A phenylalanine, set in a loop just after a proline, was the only aromatic residue at an otherwise largely helical site on the response regulatory domain of NtrC, a DNA-binding transcriptional regulator from Bradyrhizobium sp.

The target sequence was: SILVADDDTAIRTVLNQALSRAGYEVRLTGNAATLWRWVSQGEGDLVITDVVMPDENAFDLLPRIKKMRPNLPVIVMSAQNTFMTAIRPSERGAYEYLPKPFDLKELITIVGRAL

The 74-residue minibinder began as: SELSERRREEYRREQERLRRQLEELIEEIRRDGGLTAAHAERFDAIMRDYRGKLGREELDAMLEFFIDELLRNQ

In silico complex, binder last:
């Protein structure tokens, strides 16, 4: 199953449909607290999260996820390409960065690779 | 009956109208290099406008069409 965190309801709708059509079971939330609860309960095989959420930044959340579940892949969606270059991901921190605007095909490809 | 046919024609016109709006949005997404939050919000708004005009099956089909086109391109 895939856990998705993005505070934009319309983005969640598109991701839900695209991932479900690709055959994945999806759980979606608008906030970091719910995502963390799911992760800490052992749910999910992959996380897709936006950087900015109303309650917590994904980069503050990512170290906690990695510490608790080091093998859980996390895809982070970011609007800042410079940020992605400067933070060139450690494989232990984030599995992949996906820039915004994002290509839905690319997202589905990355998801298939991570699982 | 003529009344039944008029309702069917009106329904068809609404479906065509929705399809054209989604096609326009798809073209914008392609020109912008990918999906933005603004695109997704516009998609949601378009679909909301048709909830009283089209049935769930037709709206689900248009959602699938939208996703298919975004997945097909490039």
């Amino acid at each position: 199953s895939i856990l998705v965190a993005d505070d934009d309801t319309a983005i969640r709708t598109v991701l839900n449909q695209a991932l479900s059509r690709a055959g994945y079971e999806v759980r979606l939330t608008g906030n970091a607290a719910t995502l963390w609860r799911w992760v800490s309960q052992g749910e999910g095989d992959l996380v897709i999260t936006d950087v900015v959420m109303p309650d917590e930044n994904a980069f503050d959340l990512l170290p906690r996820i990695k510490k608790m579940r080091p093998n859980l892949p996390v895809i982070v969606m970011s609007a800042q390409n410079t940020f992605m270059t400067a933070i060139r991901p450690s494989e232990r921190g984030a599995y992949e960065y996906l820039p915004k605007p994002f290509d839905l095909k690319e997202l589905i490809t990355i998801v298939g690779r991570a699982l | 009956s003529e009344l039944s046919e008029r309702r069917r024609e009106e329904y068809r016109r609404e479906q065509e109208r929705l399809r054209r709006q989604l096609e326009e949005l798809i073209e914008e997404i392609r020109r912008d290099g990918g999906l933005t939050a603004a695109h997704a919000e516009r998609f949601d708004a378009i679909m909301r406008d048709y909830r009283g005009k089209l049935g769930r099956e037709e709206l689900d089909a248009m959602l699938e069409f939208f996703i298919d086109e975004l997945l097909r391109n490039q």

Every structure and every change in binding described here was computed, and none was measured.

## Trial 1: The loop and helix 3

L35R/L63I/I67V decreased predicted affinity relative to the starting design, which remained the current lead. The mutations put a charge in the binder's loop and altered two aliphatic side chains on helix 3. Neither design could be placed reliably on the target, so contacts offered no explanation.

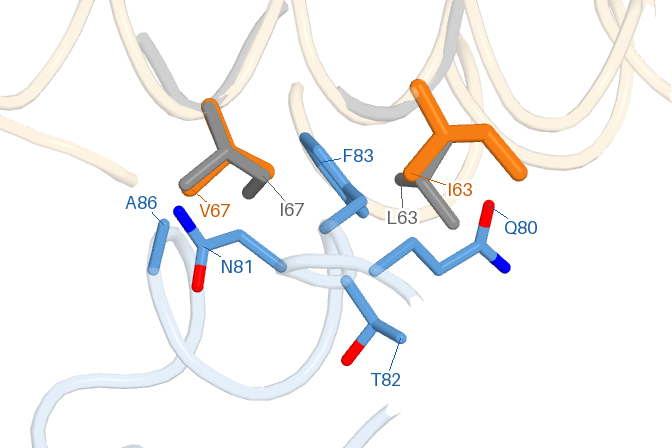
I67V and L63I near target Q80, T82 and F83, with the old binder laid onto the new pose, old side chains in gray, new ones in orange and target residues in blue. In every panel, a dashed line is a polar contact in that particular model; the discussion ignores those that don't recur across predictions.

## Trial 2: A charge reversal and two smaller residues

With D44K/L63G/E64D, predicted affinity increased, and the variant became the current lead. A credible pose emerged: K44 on helix 2 lay against target T9, A10 and T13, while on helix 3, D64 formed a salt bridge with target R21 and G63 grazed target Q17. Removing the leucine may have let the helices approach, though the three effects could not be separated.

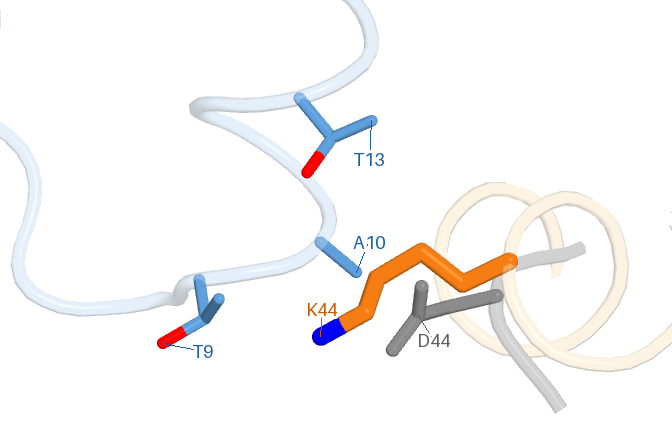
D44K beside target T9, A10 and T13.

## Trial 3: Glutamine at 35

L35Q sharply decreased predicted affinity and was dropped. The loop leucine had rested on target V14 and F102, with a main-chain hydrogen bond to the F102 backbone, whereas the variant had no dependable pose. Glutamine could offer the same backbone bond, so the likely problem was a polar amide on a hydrophobic patch.

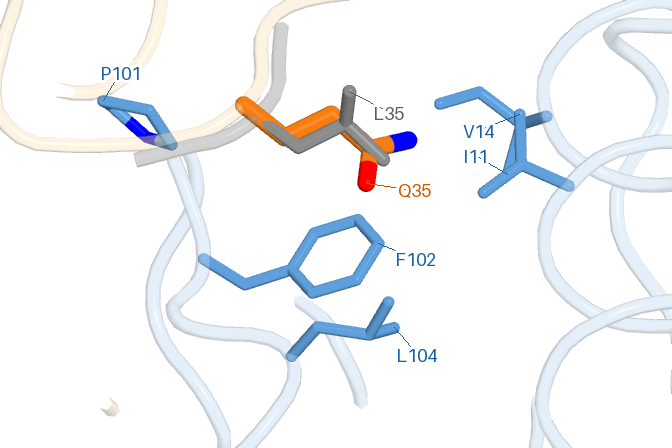
L35Q laid onto the earlier pose, near target I11, V14 and F102.

## Trial 4: Redistributing bulk

Predicted affinity fell steeply with A40Y/F43A/D64E, leaving the current lead in place. Binder A40 had nestled against target A10 and I11, F43 against Q17, and D64 against R21. The variant could not be positioned with confidence. Crowding by tyrosine, loss of the ring at 43 and the longer acid were all plausible causes.

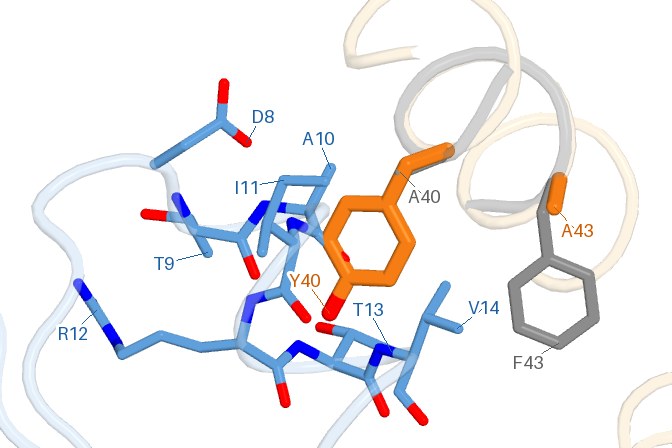
A40Y and F43A laid onto the earlier pose, along target D8 through V14.

## Trial 5: Acid to amide at 60

D60N increased predicted affinity and was carried forward. The aspartate on helix 3 had made no lasting contact, but asparagine hydrogen-bonded to target Q17, including through backbone. An amide can donate as well as accept hydrogen bonds, which probably suited this partner. Meanwhile, target T13 exchanged its contact with binder K44 for one with F43.

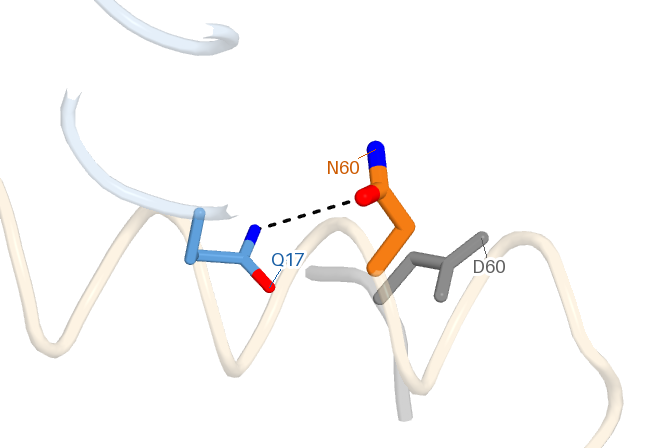
D60N beside target Q17.

## Trial 6: The loop and the charges on helix 2

L35M/E41A/K44E raised predicted affinity and became the current lead. M35 preserved the leucine's contacts with target V14 and F102, backbone bond included. E41 had touched target A10 while sitting near the like-charged D8; alanine only brushed A10 and presumably relieved that repulsion. E44 kept the contact with target A10 and added packing and a hydrogen bond with T13.

Elsewhere, binder F43 moved from target T13 and V14 to Q17, and N60 lost hydrogen bonding to Q17. No single mutation could be credited with the gain.

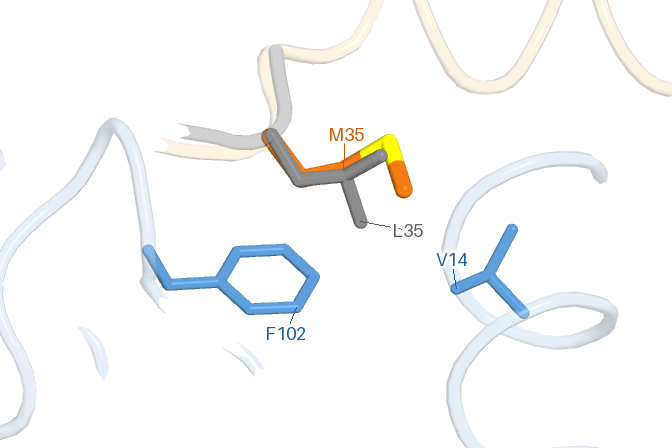
L35M beside target V14 and F102.

## Trial 7: Three conservative mutations

A large decrease in predicted affinity followed M35L/A37S/D64E, and the set was discarded. L35 retained the methionine's contacts and added target I11. S37 hydrogen-bonded to target D8, where alanine had only skimmed D8 and I11. E64 kept the salt bridge to target R21 but no longer packed against it, and binder F43 lost target Q17. Those losses may have mattered, but the contacts did not explain so large a drop.

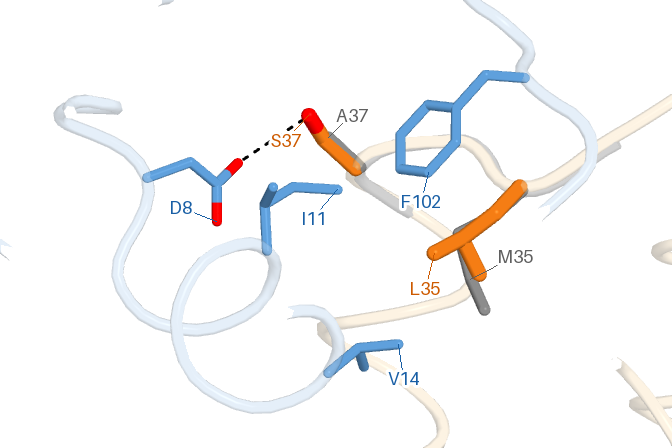
M35L and A37S with target D8, I11, V14 and F102.

## Trial 8: Leucine at 40

A40L greatly decreased predicted affinity and was not kept. Alanine had fitted against target A10 and I11, and with leucine no reliable pose remained. Since leucine is also hydrophobic, size was the likely obstacle, a reading consistent with the tyrosine in trial 4.

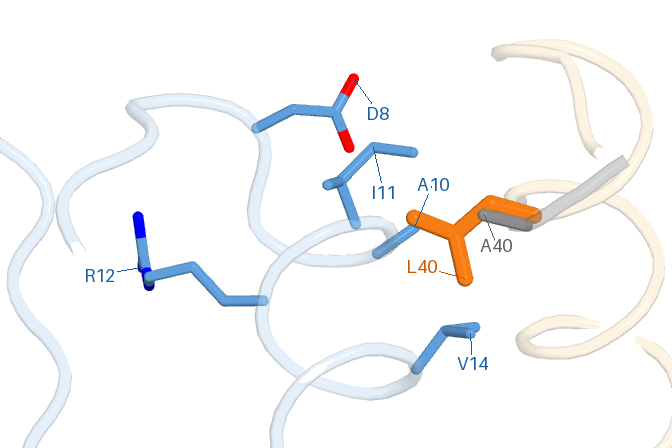
A40L laid onto the earlier pose, near target D8, A10, I11 and V14.

## Trial 9: Histidine at 63

Predicted affinity dropped sharply with G63H, so glycine stayed. It had made only glancing contact with target Q17, yet histidine left the binder without a convincing placement. Helix 3 probably passed too close to the target here for a bulky residue, which would also fit the uncertain poses of the early designs carrying leucine or isoleucine.

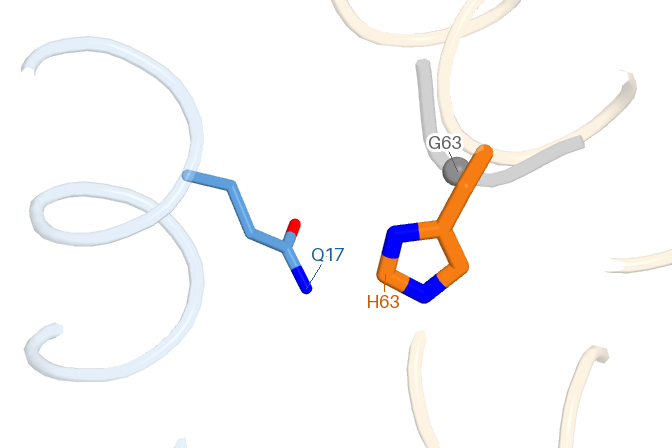
G63H beside target Q17.

## Trial 10: Lysine at 44

E44K increased predicted affinity, and lysine returned to the current lead. It gave up glutamate's contacts with target T13 and lay against T9 and A10. Binder F43 shifted from target Q17 back to T13 and V14, and N60 regained a backbone hydrogen bond with Q17. A positive charge may have suited the acidic stretch ending at target D8. This reversal also suggested that trial 6 had improved despite K44E.

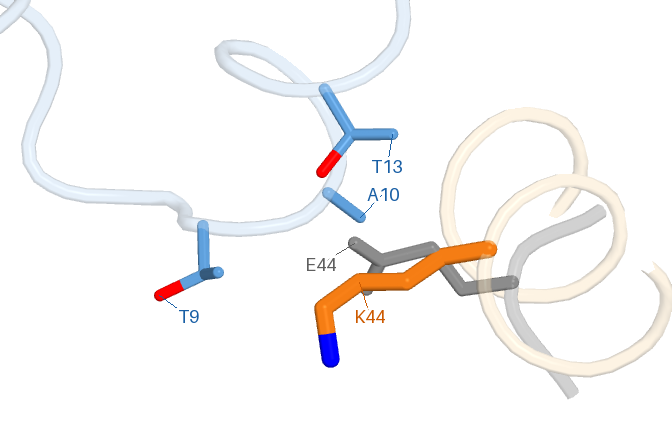
E44K with target T9, A10 and T13.

## Trial 11: A ring near the C-terminus

R72F lowered predicted affinity and was set aside. Arginine in the binder's tail had lightly touched target K105, while phenylalanine found no stable partner. The mutation probably left a hydrophobic ring exposed where a charged side chain had been comfortable.

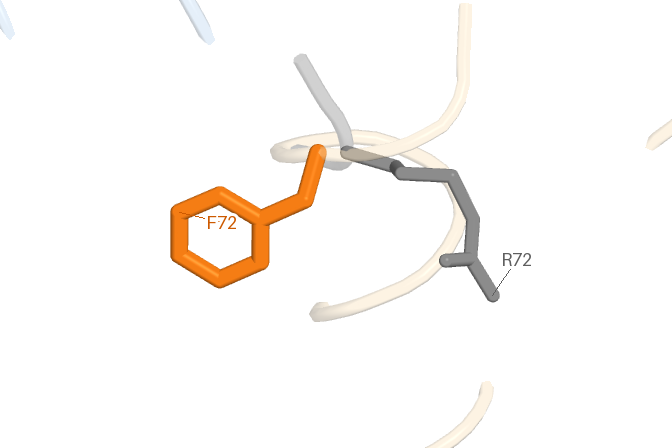
R72F, with no target residue close enough to be drawn.

## Trial 12: Glycine at 43

With F43G, predicted affinity decreased steeply, and the current lead stood. The ring had covered target T13 and V14, and without it the pose became uncertain. Lost hydrophobic packing was a likely cause, although glycine could also have destabilized helix 2.

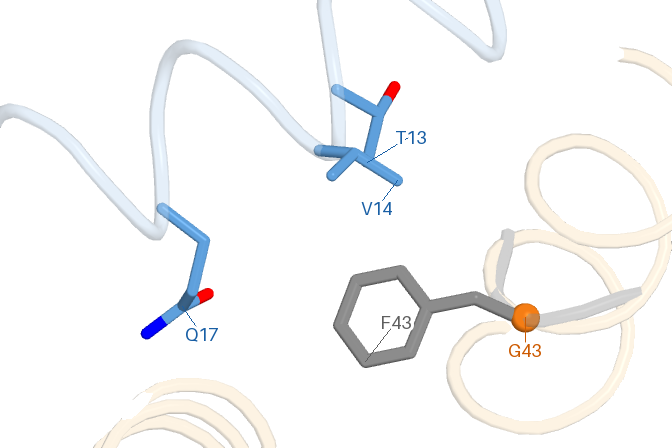
F43G laid onto the earlier pose, near target T13, V14 and Q17.

## Trial 13: The loop, helix 3 and the tail

M35L/L70V/N73P produced a large decrease in predicted affinity and was rejected. Binder M35 had engaged target V14 and F102, L70 had met L104, and N73 had just reached K105. No trustworthy pose survived. Leucine at 35 had been compatible with a defined pose before, which cast more suspicion on the other two mutations.

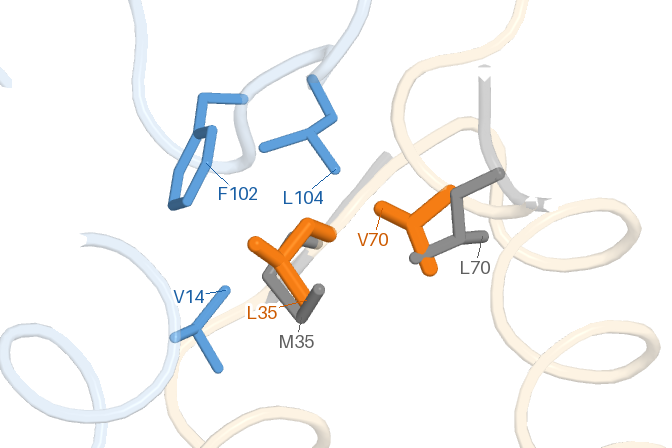
M35L and L70V laid onto the earlier pose, with target V14, F102 and L104.

## Trial 14: Valine at 70

L70V by itself greatly decreased predicted affinity, so leucine was retained. L70 had leaned on target L104, and the valine variant could not be reliably placed. Shorter and branched nearer the backbone, valine probably failed to span the gap, and it is also less favorable in a helix. This mutation could have sufficed for the loss in trial 13.

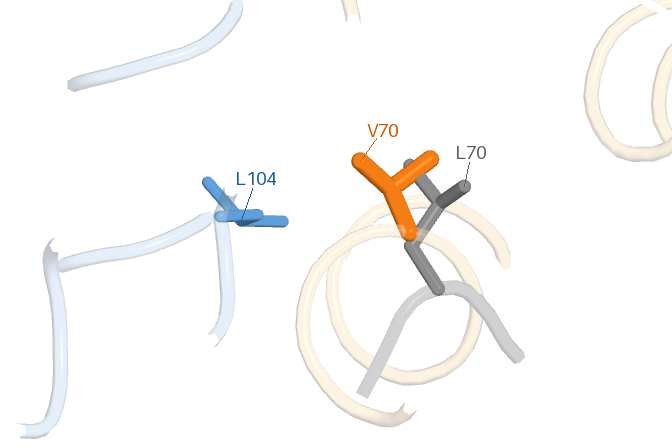
L70V laid onto the earlier pose, beside target L104.

## Trial 15: Valine at 34

Predicted affinity rose with G34V, which joined the current lead. The loop glycine had scarcely reached target P101 and F102, whereas valine packed against both, plausibly extending the hydrophobic contact made by neighboring M35. In the tail, binder R72 also gained a backbone hydrogen bond with target K105.

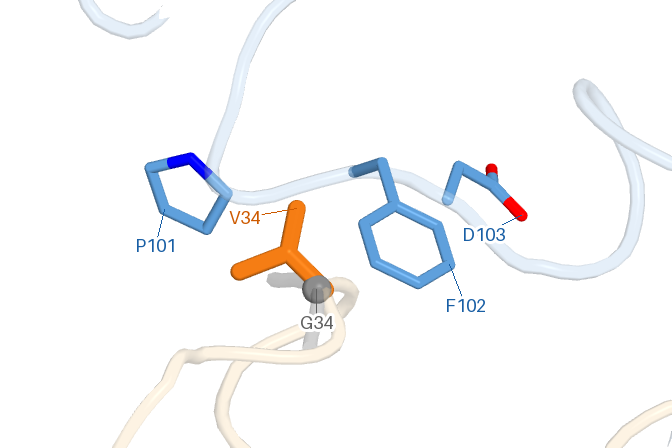
G34V beside target P101, F102 and D103.

## Trial 16: The loop and the C-terminal end

V34S/L71Y/Q74V sharply decreased predicted affinity and was not adopted. Binder V34 had covered target P101 and F102, L71 had sat among L104, K105 and I108, and Q74 had lacked a consistent partner. The variant's pose was unresolved. Serine may have weakened the loop's packing, or tyrosine may have crowded the leucine's niche, but neither was tested alone.

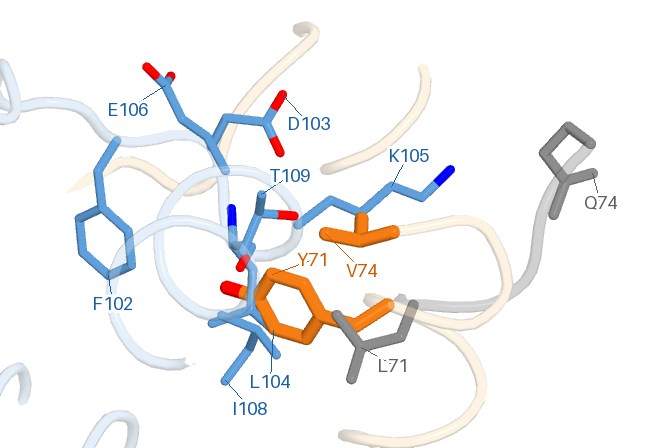
L71Y and Q74V laid onto the earlier pose, near target L104, K105 and I108.

## What the predictions favored

The best design came from trial 15 and carried G34V/L35M/E41A/D44K/D60N/L63G/E64D. Its predicted affinity was far above that of the start, and its interface was modelled with confidence.

Its sequence was: SELSERRREEYRREQERLRRQLEELIEEIRRDGVMTAAHAARFKAIMRDYRGKLGREELNAMGDFFIDELLRNQ

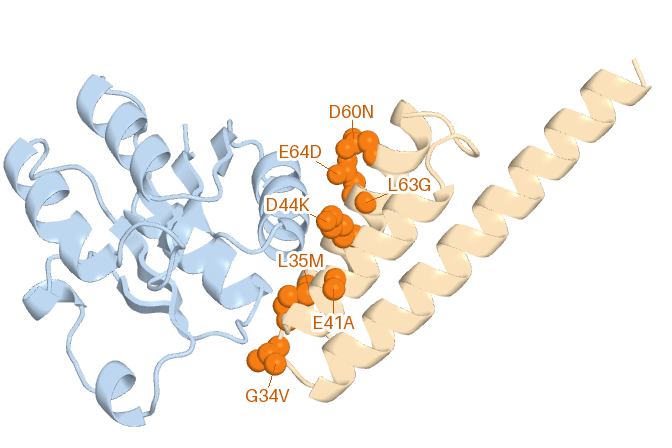
The whole final complex, with the target in pale blue, the binder in pale orange and side chains that differ from the start as orange spheres.

The predictions favored hydrophobic side chains around target F102: binder V34 against P101 and F102, and M35 against V14 and F102, supported by a backbone hydrogen bond and by T36 on P101. Nearby, binder L70 and L71 supplied aliphatic packing against target L104, with L71 also reaching K105 and I108.

Along the target helix from T9 to R21, the preferred binder had a small residue at 40, a phenylalanine at 43 over T13 and V14, and lysine rather than glutamate at 44. It offered an amide at 60 to target Q17 and glycine at 63. Binder I67 lay across target Q17, A18 and R21, while D64 and D68 formed salt bridges with R21.

The predictions disfavored bulk at 40 or 63, a polar side chain at 35, trimming 43 or 70, and phenylalanine at 72. An acid at 41 near target D8 and glutamate at 64 also looked unfavorable, though that evidence came only from combined mutations.